# Side-chain replacements in a minibinder against FtsZ

How can one small protein cover exposed hydrophobic side chains, satisfy backbone hydrogen-bonding groups and complement a cluster of aspartates, all at once? That is the problem posed by this site on Bifidobacterium FtsZ, a cell division protein. Every structure and binding effect described here is computed rather than measured.

Target sequence: MTARHIDATDKTDGSHVVKILWNENDSERELTVRMPAAGTDATDRVDMDLLPVPGENSATTMDDAVAALEGFLGNNKYIHIDGDDVRSVCAGALTTVIRVESGSSTGIVEALDGRFHDSGVASDEVTGAIIAIEGPKSLQLSDATAIVGGVQKRLTDKVEIIWGLNFTDEDVLRATVLLAIQQK

Starting binder sequence: SSREEAFRARTDELVPILGAQGRRELRSITRAEAEAMLAVFRRSKTQLLQELAEVFEPLIRAHFAGEDQ

Predicted starting complex, target first:
Amino acid sequence: MTARHIDATDKTDGSHVVKILWNENDSERELTVRMPAAGTDATDRVDMDLLPVPGENSATTMDDAVAALEGFLGNNKYIHIDGDDVRSVCAGALTTVIRVESGSSTGIVEALDGRFHDSGVASDEVTGAIIAIEGPKSLQLSDATAIVGGVQKRLTDKVEIIWGLNFTDEDVLRATVLLAIQQK
Amino acid sequence: SSREEAFRARTDELVPILGAQGRRELRSITRAEAEAMLAVFRRSKTQLLQELAEVFEPLIRAHFAGEDQ
């Protein structure tokens, strides 16, 4: 069963809010994802506050985060990501989103390297990462770990790493990296 | 809690499946690639990947000692 989302935006402060809904162990679960309005000190607690990579708009950042979370939550995946792990990594931080596609794991690593370089995120600001990998059933476990290893090389050894692997019917590989940046 | 017990049961189900997959892949990857895979498992926070690291370490050591068969 596939996770889904609903718009839960509260128009009070102009933030965009989405709830991700899925079933896990016969219980309906949810996560709240927020794109804060510019210049807002939001005091309500959410599971993930988004921060666009410079040059990317807020709607794309939200769409990429939602797509990744829907792909990994609420279904029996090859390597799944628990909603509580998402909270552990992302709550109380700002989360950037980098999403790439390629026909090969080498291509994913190269694309991620370019996006990390362009993001301007300093490795010592990152406190955690969630790496969501999608690919065809022919994707080997060692291909998935090569992608994760490529991300890990850009991070300090204190970074909390959680990753998952989901098989799709598509021939393309996709990686979404959610980087938690510790800030107030 | 029942959620923690379900997650543990899921881990127990997956470790042998993923272990067998990784063992099969050792036939087609280099030692450097296998060691990189082990390092990725060891770095992960999750119990599943920590347990996979424990399974894979002796398999990698035996396979690349040159005498697994």
């Amino acid at each position: 069963m596939t996770a889904r989302h609903i718009d839960a935006t509260d128009k009070t402060d102009g933030s965009h809010v989405v709830k991700i809904l899925w079933n896990e162990n016969d219980s309906e679960r949810e996560l709240t994802v927020r794109m804060p309005a510019a210049g807002t000190d939001a005091t309500d607690r959410v599971d993930m506050d988004l921060l666009p990579v410079p040059g990317e708009n807020s709607a794309t950042t939200m769409d990429d985060a939602v797509a990744a979370l829907e792909g990994f939550l609420g279904n029996n995946k090859y390597i799944h990501i628990d909603g509580d792990d998402v909270r552990s990594v992302c709550a109380g931080a700002l989360t950037t989103v980098i999403r790439v596609e390629s026909g090969s794991s080498t291509g994913i690593v190269e694309a991620l390297d370019g996006r990390f370089h362009d993001s301007g995120v300093a490795s010592d600001e990152v406190t955690g990462a969630i790496i969501a990998i999608e690919g065809p059933k022919s994707l080997q476990l060692s291909d998935a770990t090569a992608i994760v290893g490529g991300v890990q090389k850009r991070l300090t050894d204190k970074v909390e790493i959680i990753w998952g692997l989901n098989f799709t019917d598509e021939d393309v590989l996709r990686a979404t990296v959610l980087l938690a940046i510790q800030q107030k | 809690s029942s959620r923690e017990e379900a997650f543990r049961a899921r881990t127990d189900e997956l470790v042998p499946i993923l272990g067998a997959q990784g063992r099969r892949e050792l036939r087609s990857i280099t030692r450097a690639e296998a060691e990189a895979m082990l390092a990725v498992f060891r770095r992960s926070k999750t119990q599943l990947l920590q347990e996979l690291a424990e399974v894979f370490e002796p398999l990698i050591r035996a396979h690349f000692a040159g005498e697994d068969q």

The binder has three helices. The first runs past the target's Y78 loop and acidic D82 and D84, the second lies against target L141, T145 and W163, and the third reaches target I79 and W163. Each trial makes replacements in the working design, the best binder so far, and is compared with it.

## Trial 1: A39→P

Q: True or false: with A39→P, the binder is no longer predicted to bind as well as the working design.

A: True, it is predicted to bind far less well. Binder A39 has no lasting target contact, yet the variant cannot be placed reliably on FtsZ. Proline lacks the backbone NH that a helix needs, so it probably distorts helix 2 beside the binder's contact residues V40 and F41. A39 stays.

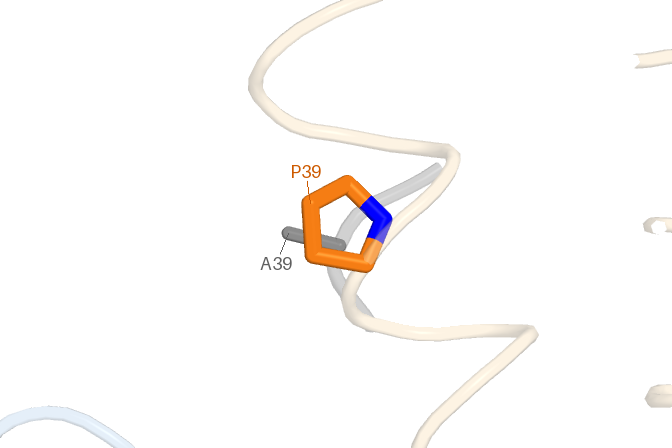
A39→P, with the old side chain gray and the new one orange; target residues, blue in other close-ups, are too distant to appear. In every panel, a dashed line is a polar contact in that particular model; the text goes by what most predictions agree on, which may be fewer bonds.

## Trial 2: E25→Y

Q: True or false: the E25→Y variant would outperform the working design in predicted binding.

A: False, it is expected to underperform badly. E25, in binder helix 1, rests against target Q140 and L141 and hydrogen-bonds to the L141 and S142 backbone and the S142 side chain. With tyrosine, no dependable complex emerges. A bulky phenol presumably cannot reproduce the carboxylate's compact network, and E25 is retained.

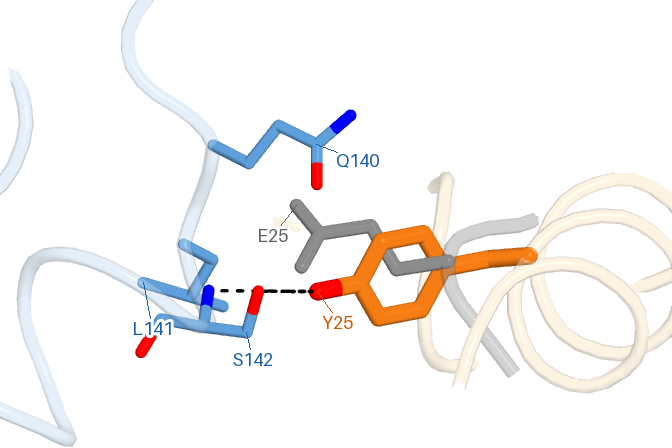
E25→Y beside target Q140, L141 and S142.

## Trial 3: R10→Q

Q: Does R10→Q leave the target more firmly bound in the model than the working design does?

A: No, the modelled hold is about as firm. R10, in binder helix 1, hydrogen-bonds to target N76 and the K77 backbone, whereas glutamine only grazes target H80. Meanwhile, binder F7 gains contact with target D82. Either that compensates or the lost bonds add little. R10 remains.

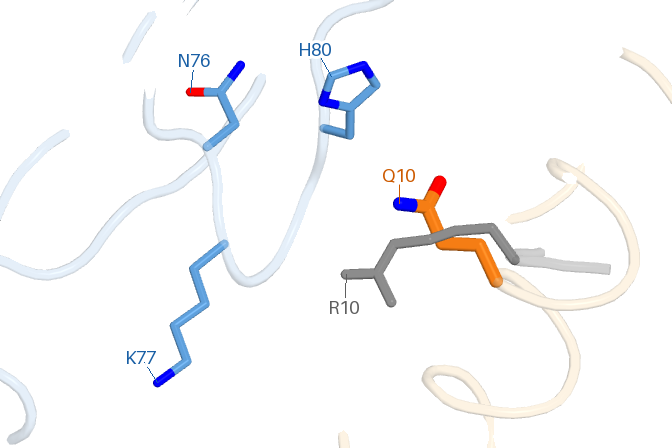
R10→Q with target N76, K77 and H80.

## Trial 4: Q21→Y

Q: Is this binder improved by Q21→Y?

A: It appears not; predicted binding worsens sharply. Q21, in binder helix 1, brushes target Y78 and L141, while tyrosine finds no stable partner. Binder E25 gains packing against target S142, and binder S28 a hydrogen bond to target Q140. The ring may fit poorly, but these contacts do not explain so large a loss. Q21 stays.

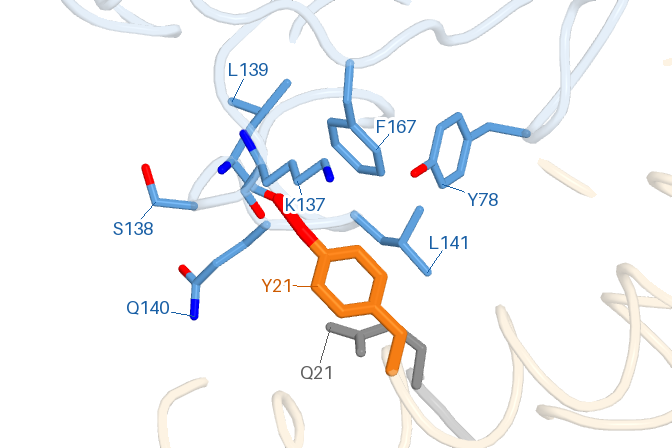
Q21→Y among target residues including Y78, Q140 and L141.

## Trial 5: R43→W and S44→L

Q: What is the predicted effect of R43→W with S44→L on binding?

A: Negative, and strongly so. R43, at the end of binder helix 2, lies against target Q152 and D157 and hydrogen-bonds to the T156 backbone. Binder S44, in the following loop, lightly touches target I161 and W163. The variant has no convincing bound position. Large hydrophobic groups may suit this partly polar corner poorly, though neither replacement can be blamed alone. Both are dropped.

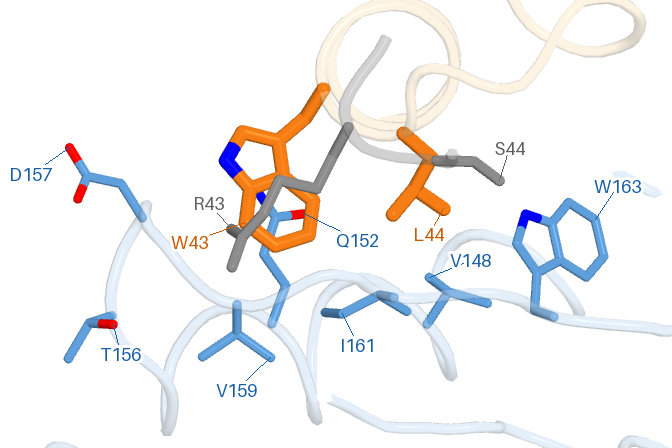
R43→W and S44→L near target Q152, T156, D157, I161 and W163.

## Trial 6: K45→S

Q: Would the binder be expected to bind better or worse after K45→S?

A: Better, by prediction. K45, in the binder loop between helices 2 and 3, leans on target E160. Serine instead hydrogen-bonds to the backbone of target I161 through both its own backbone and its hydroxyl. Binder S44 also gains a hydrogen bond to target W163, although binder F56 loses contact with target L141. The small side chain probably lets the loop settle against the target strand. S45 enters the working design.

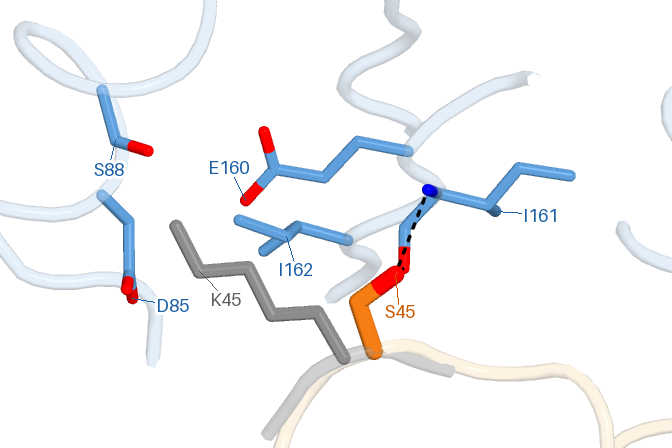
K45→S with target residues including E160, I161 and I162.

## Trial 7: R43→H

Q: True or false: with R43→H, predicted binding falls short of the working design's.

A: True, the variant is predicted to bind less well. Histidine preserves the contact of binder R43 with target Q152 but loses its hydrogen bond to the target T156 backbone. Arginine's reach and hydrogen-bond donors seem to matter, which would also fit the tryptophan-containing variant. R43 is kept.

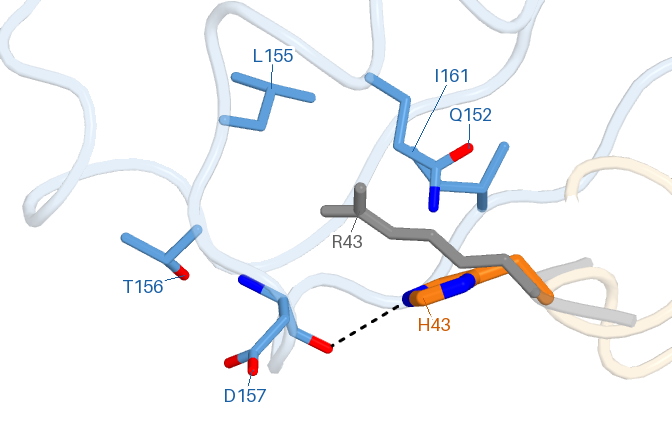
R43→H near target Q152, T156 and D157.

## Trial 8: R23→K

Q: True or false: the R23→K variant would beat the working design in computed binding.

A: False, it is computed to fall far behind. R23, in binder helix 1, makes no persistent target contact, and lysine preserves its charge. Even so, the variant's placement on FtsZ becomes uncertain. The contacts offer no explanation, and R23 stays.

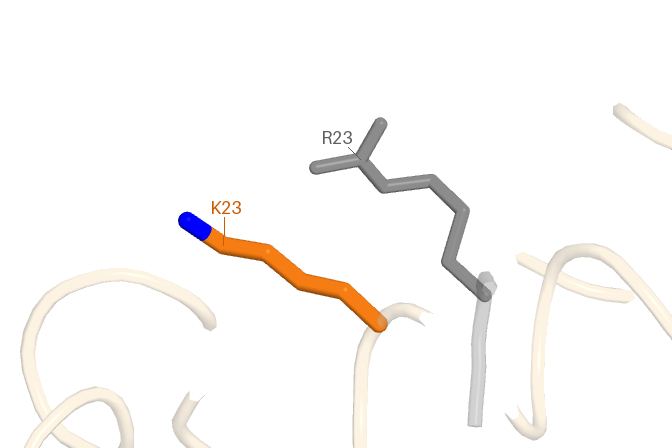
R23→K, overlaid on the earlier design's pose, with no target residue near enough to draw.

## Trial 9: Q47→P

Q: What about Q47→P: is the target predicted to be held more firmly than by the working design?

A: No, much less firmly in the prediction. Binder Q47 has no regular partner on the target, and the proline variant yields no trustworthy complex. Proline is often tolerated at the start of a helix, but here, in helix 3, it may constrain the adjoining loop that carries binder S45. Q47 remains.

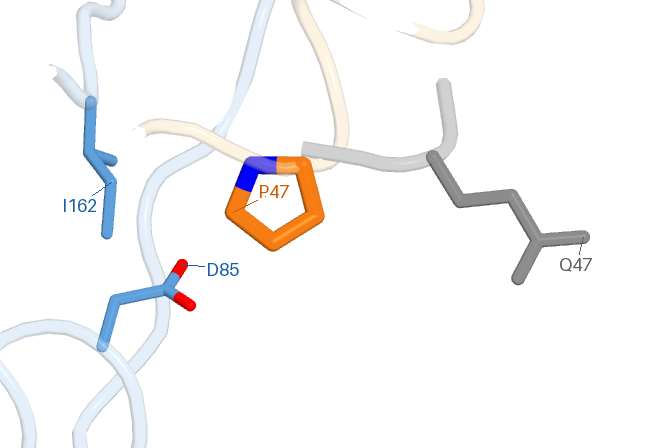
Q47→P, overlaid on the earlier design's pose, with target D85 and I162.

## Trial 10: L18→Y and L49→G

Q: Do L18→Y and L49→G together improve this binder?

A: Apparently not; modelled binding is far worse. L18, in binder helix 1, sits against target Y78 and I79. Tyrosine contacts target Y78 and L141 and hydrogen-bonds to the Y78 backbone. In binder helix 3, L49 covers target I79 and W163, and glycine gives up that coverage.

Among other shifts, binder Q21 gains a hydrogen bond to target Y78, while binder S44 loses its bond to target W163. Glycine plausibly leaves a hydrophobic gap and loosens the helix, but its effect cannot be separated from tyrosine's. Neither replacement is kept.

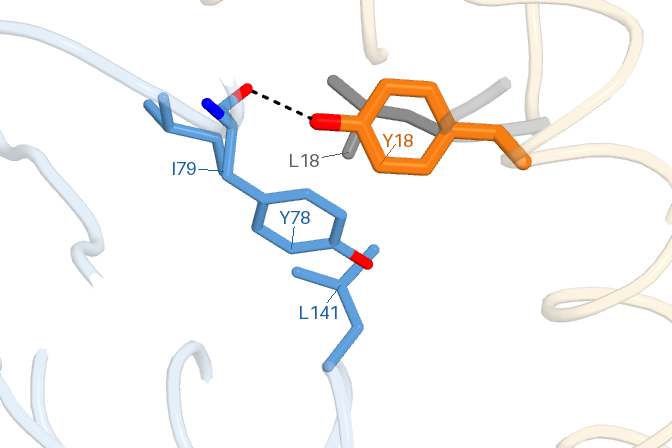
L18→Y beside target Y78, I79 and L141.

## Trial 11: L14→R and F41→M

Q: How do L14→R and F41→M affect predicted binding?

A: Negatively, by a wide margin. L14, in binder helix 1, skims target Y78 and H80, while F41, in helix 2, nestles against target L141, T145 and W163. The variant finds no reliable docking position. Losing the ring from that largely hydrophobic patch could be responsible, as could the added charge at position 14. Both replacements are discarded.

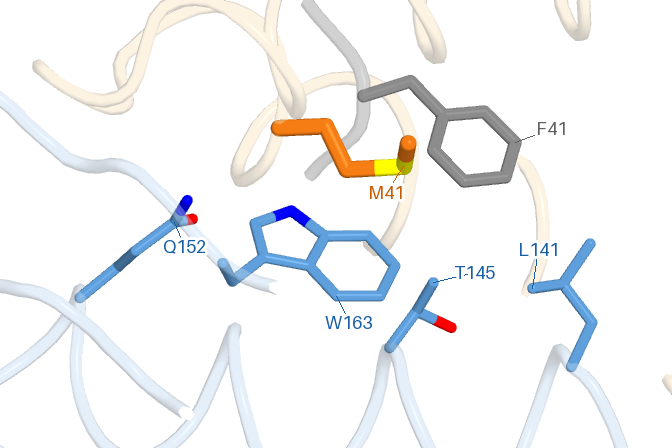
F41→M, overlaid on the earlier design's pose, with target L141, T145, Q152 and W163.

## Trial 12: L14→M

Q: Would predicted binding be better or worse after L14→M?

A: Better, according to the model. Where binder L14 only just reaches target Y78 and H80, methionine packs against Y78. Its longer, flexible side chain probably closes the gap, and its polarizable sulfur suits an aromatic neighbour. M14 joins S45 in the working design.

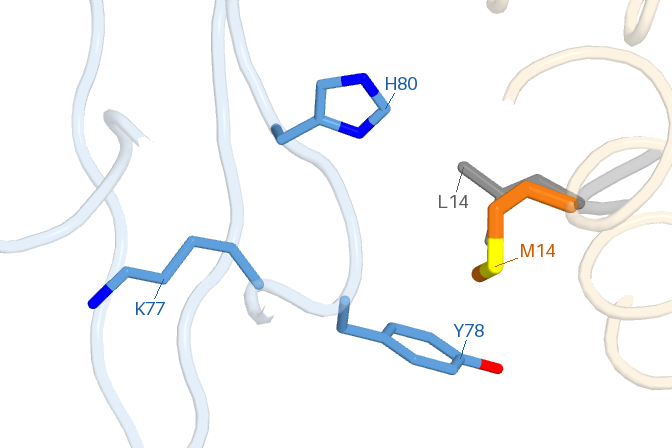
L14→M with target K77, Y78 and H80.

## Trial 13: F7→R and L49→M

Q: True or false: with F7→R and L49→M, the binder no longer matches the working design's predicted affinity and falls below it.

A: False; it is now predicted to bind better. F7, in binder helix 1, scarcely meets target D82, whereas arginine lies against it and forms salt bridges with target D82 and D85. In helix 3, M49 keeps leucine's contact with target W163 and adds I79, although binder M37 loses contact with target T145. Charge pairing and broader hydrophobic coverage may both help, but neither is tested alone. Both replacements are carried forward.

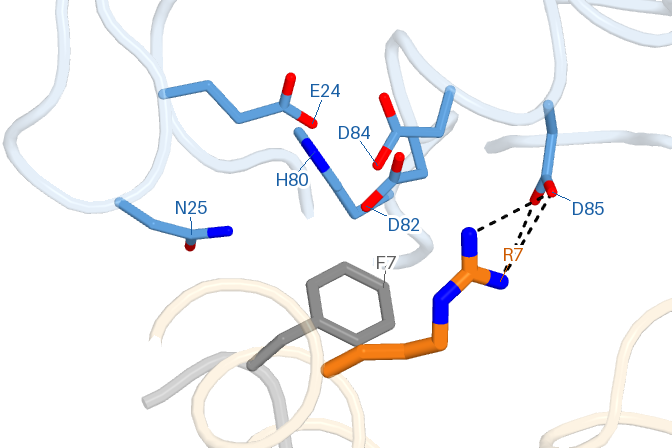
F7→R among target residues including D82, D84 and D85.

## Trial 14: R7→K

Q: True or false: the R7→K variant would surpass the working design in modelled binding.

A: False, the two are predicted to roughly tie. Lysine keeps the salt bridge to target D82 but loses arginine's packing there and its bridge to target D85. Binder V40 also loses contact with target W163. The tie suggests that a positive charge near D82 matters more than its exact shape. R7 stays.

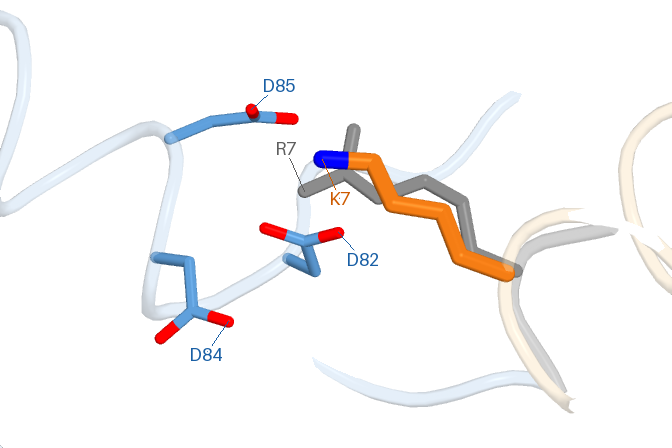
R7→K facing target D82, D84 and D85.

## Trial 15: M14→D and T46→L

Q: Do M14→D and T46→L give a firmer predicted hold on the target than the working design has?

A: No, the predicted hold is far weaker. Binder M14 rests on target Y78, and binder T46, in the loop, on target I162. With both replaced, no credible bound arrangement appears. Short, charged aspartate may be a poor partner for the ring, and leucine may crowd the loop, but their effects cannot be separated. Neither is adopted.

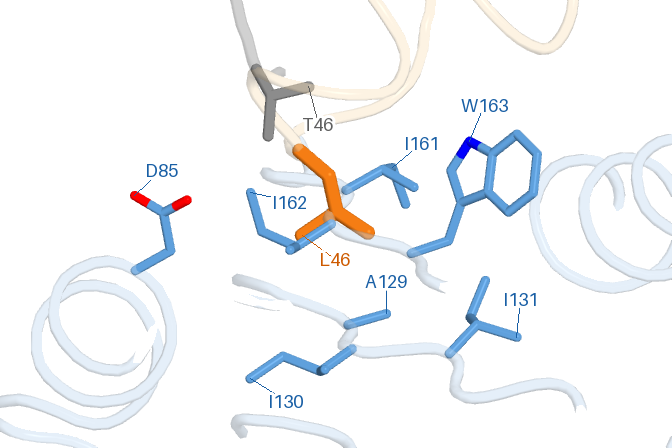
T46→L, overlaid on the earlier design's pose, near target I161, I162 and W163.

## The final design

The best design overall comes from trial 13 and carries F7→R, L14→M, K45→S and L49→M. It is predicted to bind far better than the starting design, and its interface is modelled with confidence.

Final sequence: SSREEARRARTDEMVPILGAQGRRELRSITRAEAEAMLAVFRRSSTQLMQELAEVFEPLIRAHFAGEDQ

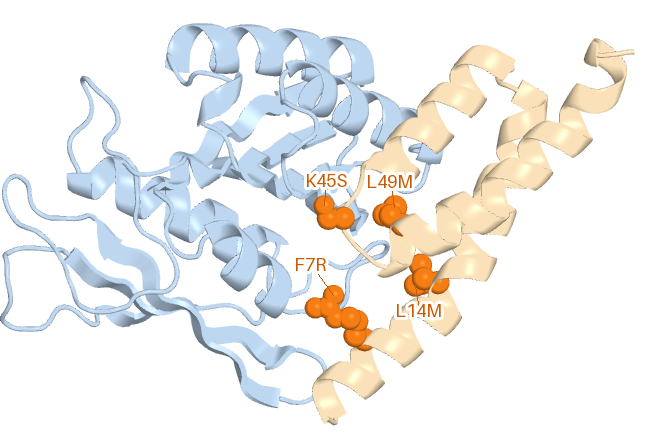
The final complex, with the target pale blue, the binder pale orange and the side chains that differ from the start as orange spheres.

## What this target wants from a binder

The predictions favor hydrophobic side chains over the target's nonpolar patches. Binder M14 and L18 cover target Y78, binder M37, V40 and F41 cover the surface around target L141, T145 and W163, and binder M49 spans target I79 and W163. Of these, only M14 is supported by a single replacement; the rest rely on modelled contacts or paired replacements.

They also favor polar groups that reach the target's backbone: glutamate at binder position 25 for target L141 and S142, arginine at 43 for target T156, and a small serine at 45 for target I161. At binder position 7, facing target D82, arginine and lysine serve about equally well, and position 10 tolerates glutamine.

The predictions argue against proline at binder positions 39 and 47, tyrosine at 21 and 25, histidine at 43 and, for unclear reasons, lysine at 23. Paired replacements suggest, less certainly, avoiding charge at 14, extra bulk at 18, 44 and 46, and loss of the ring at 41 or the side chain at 49.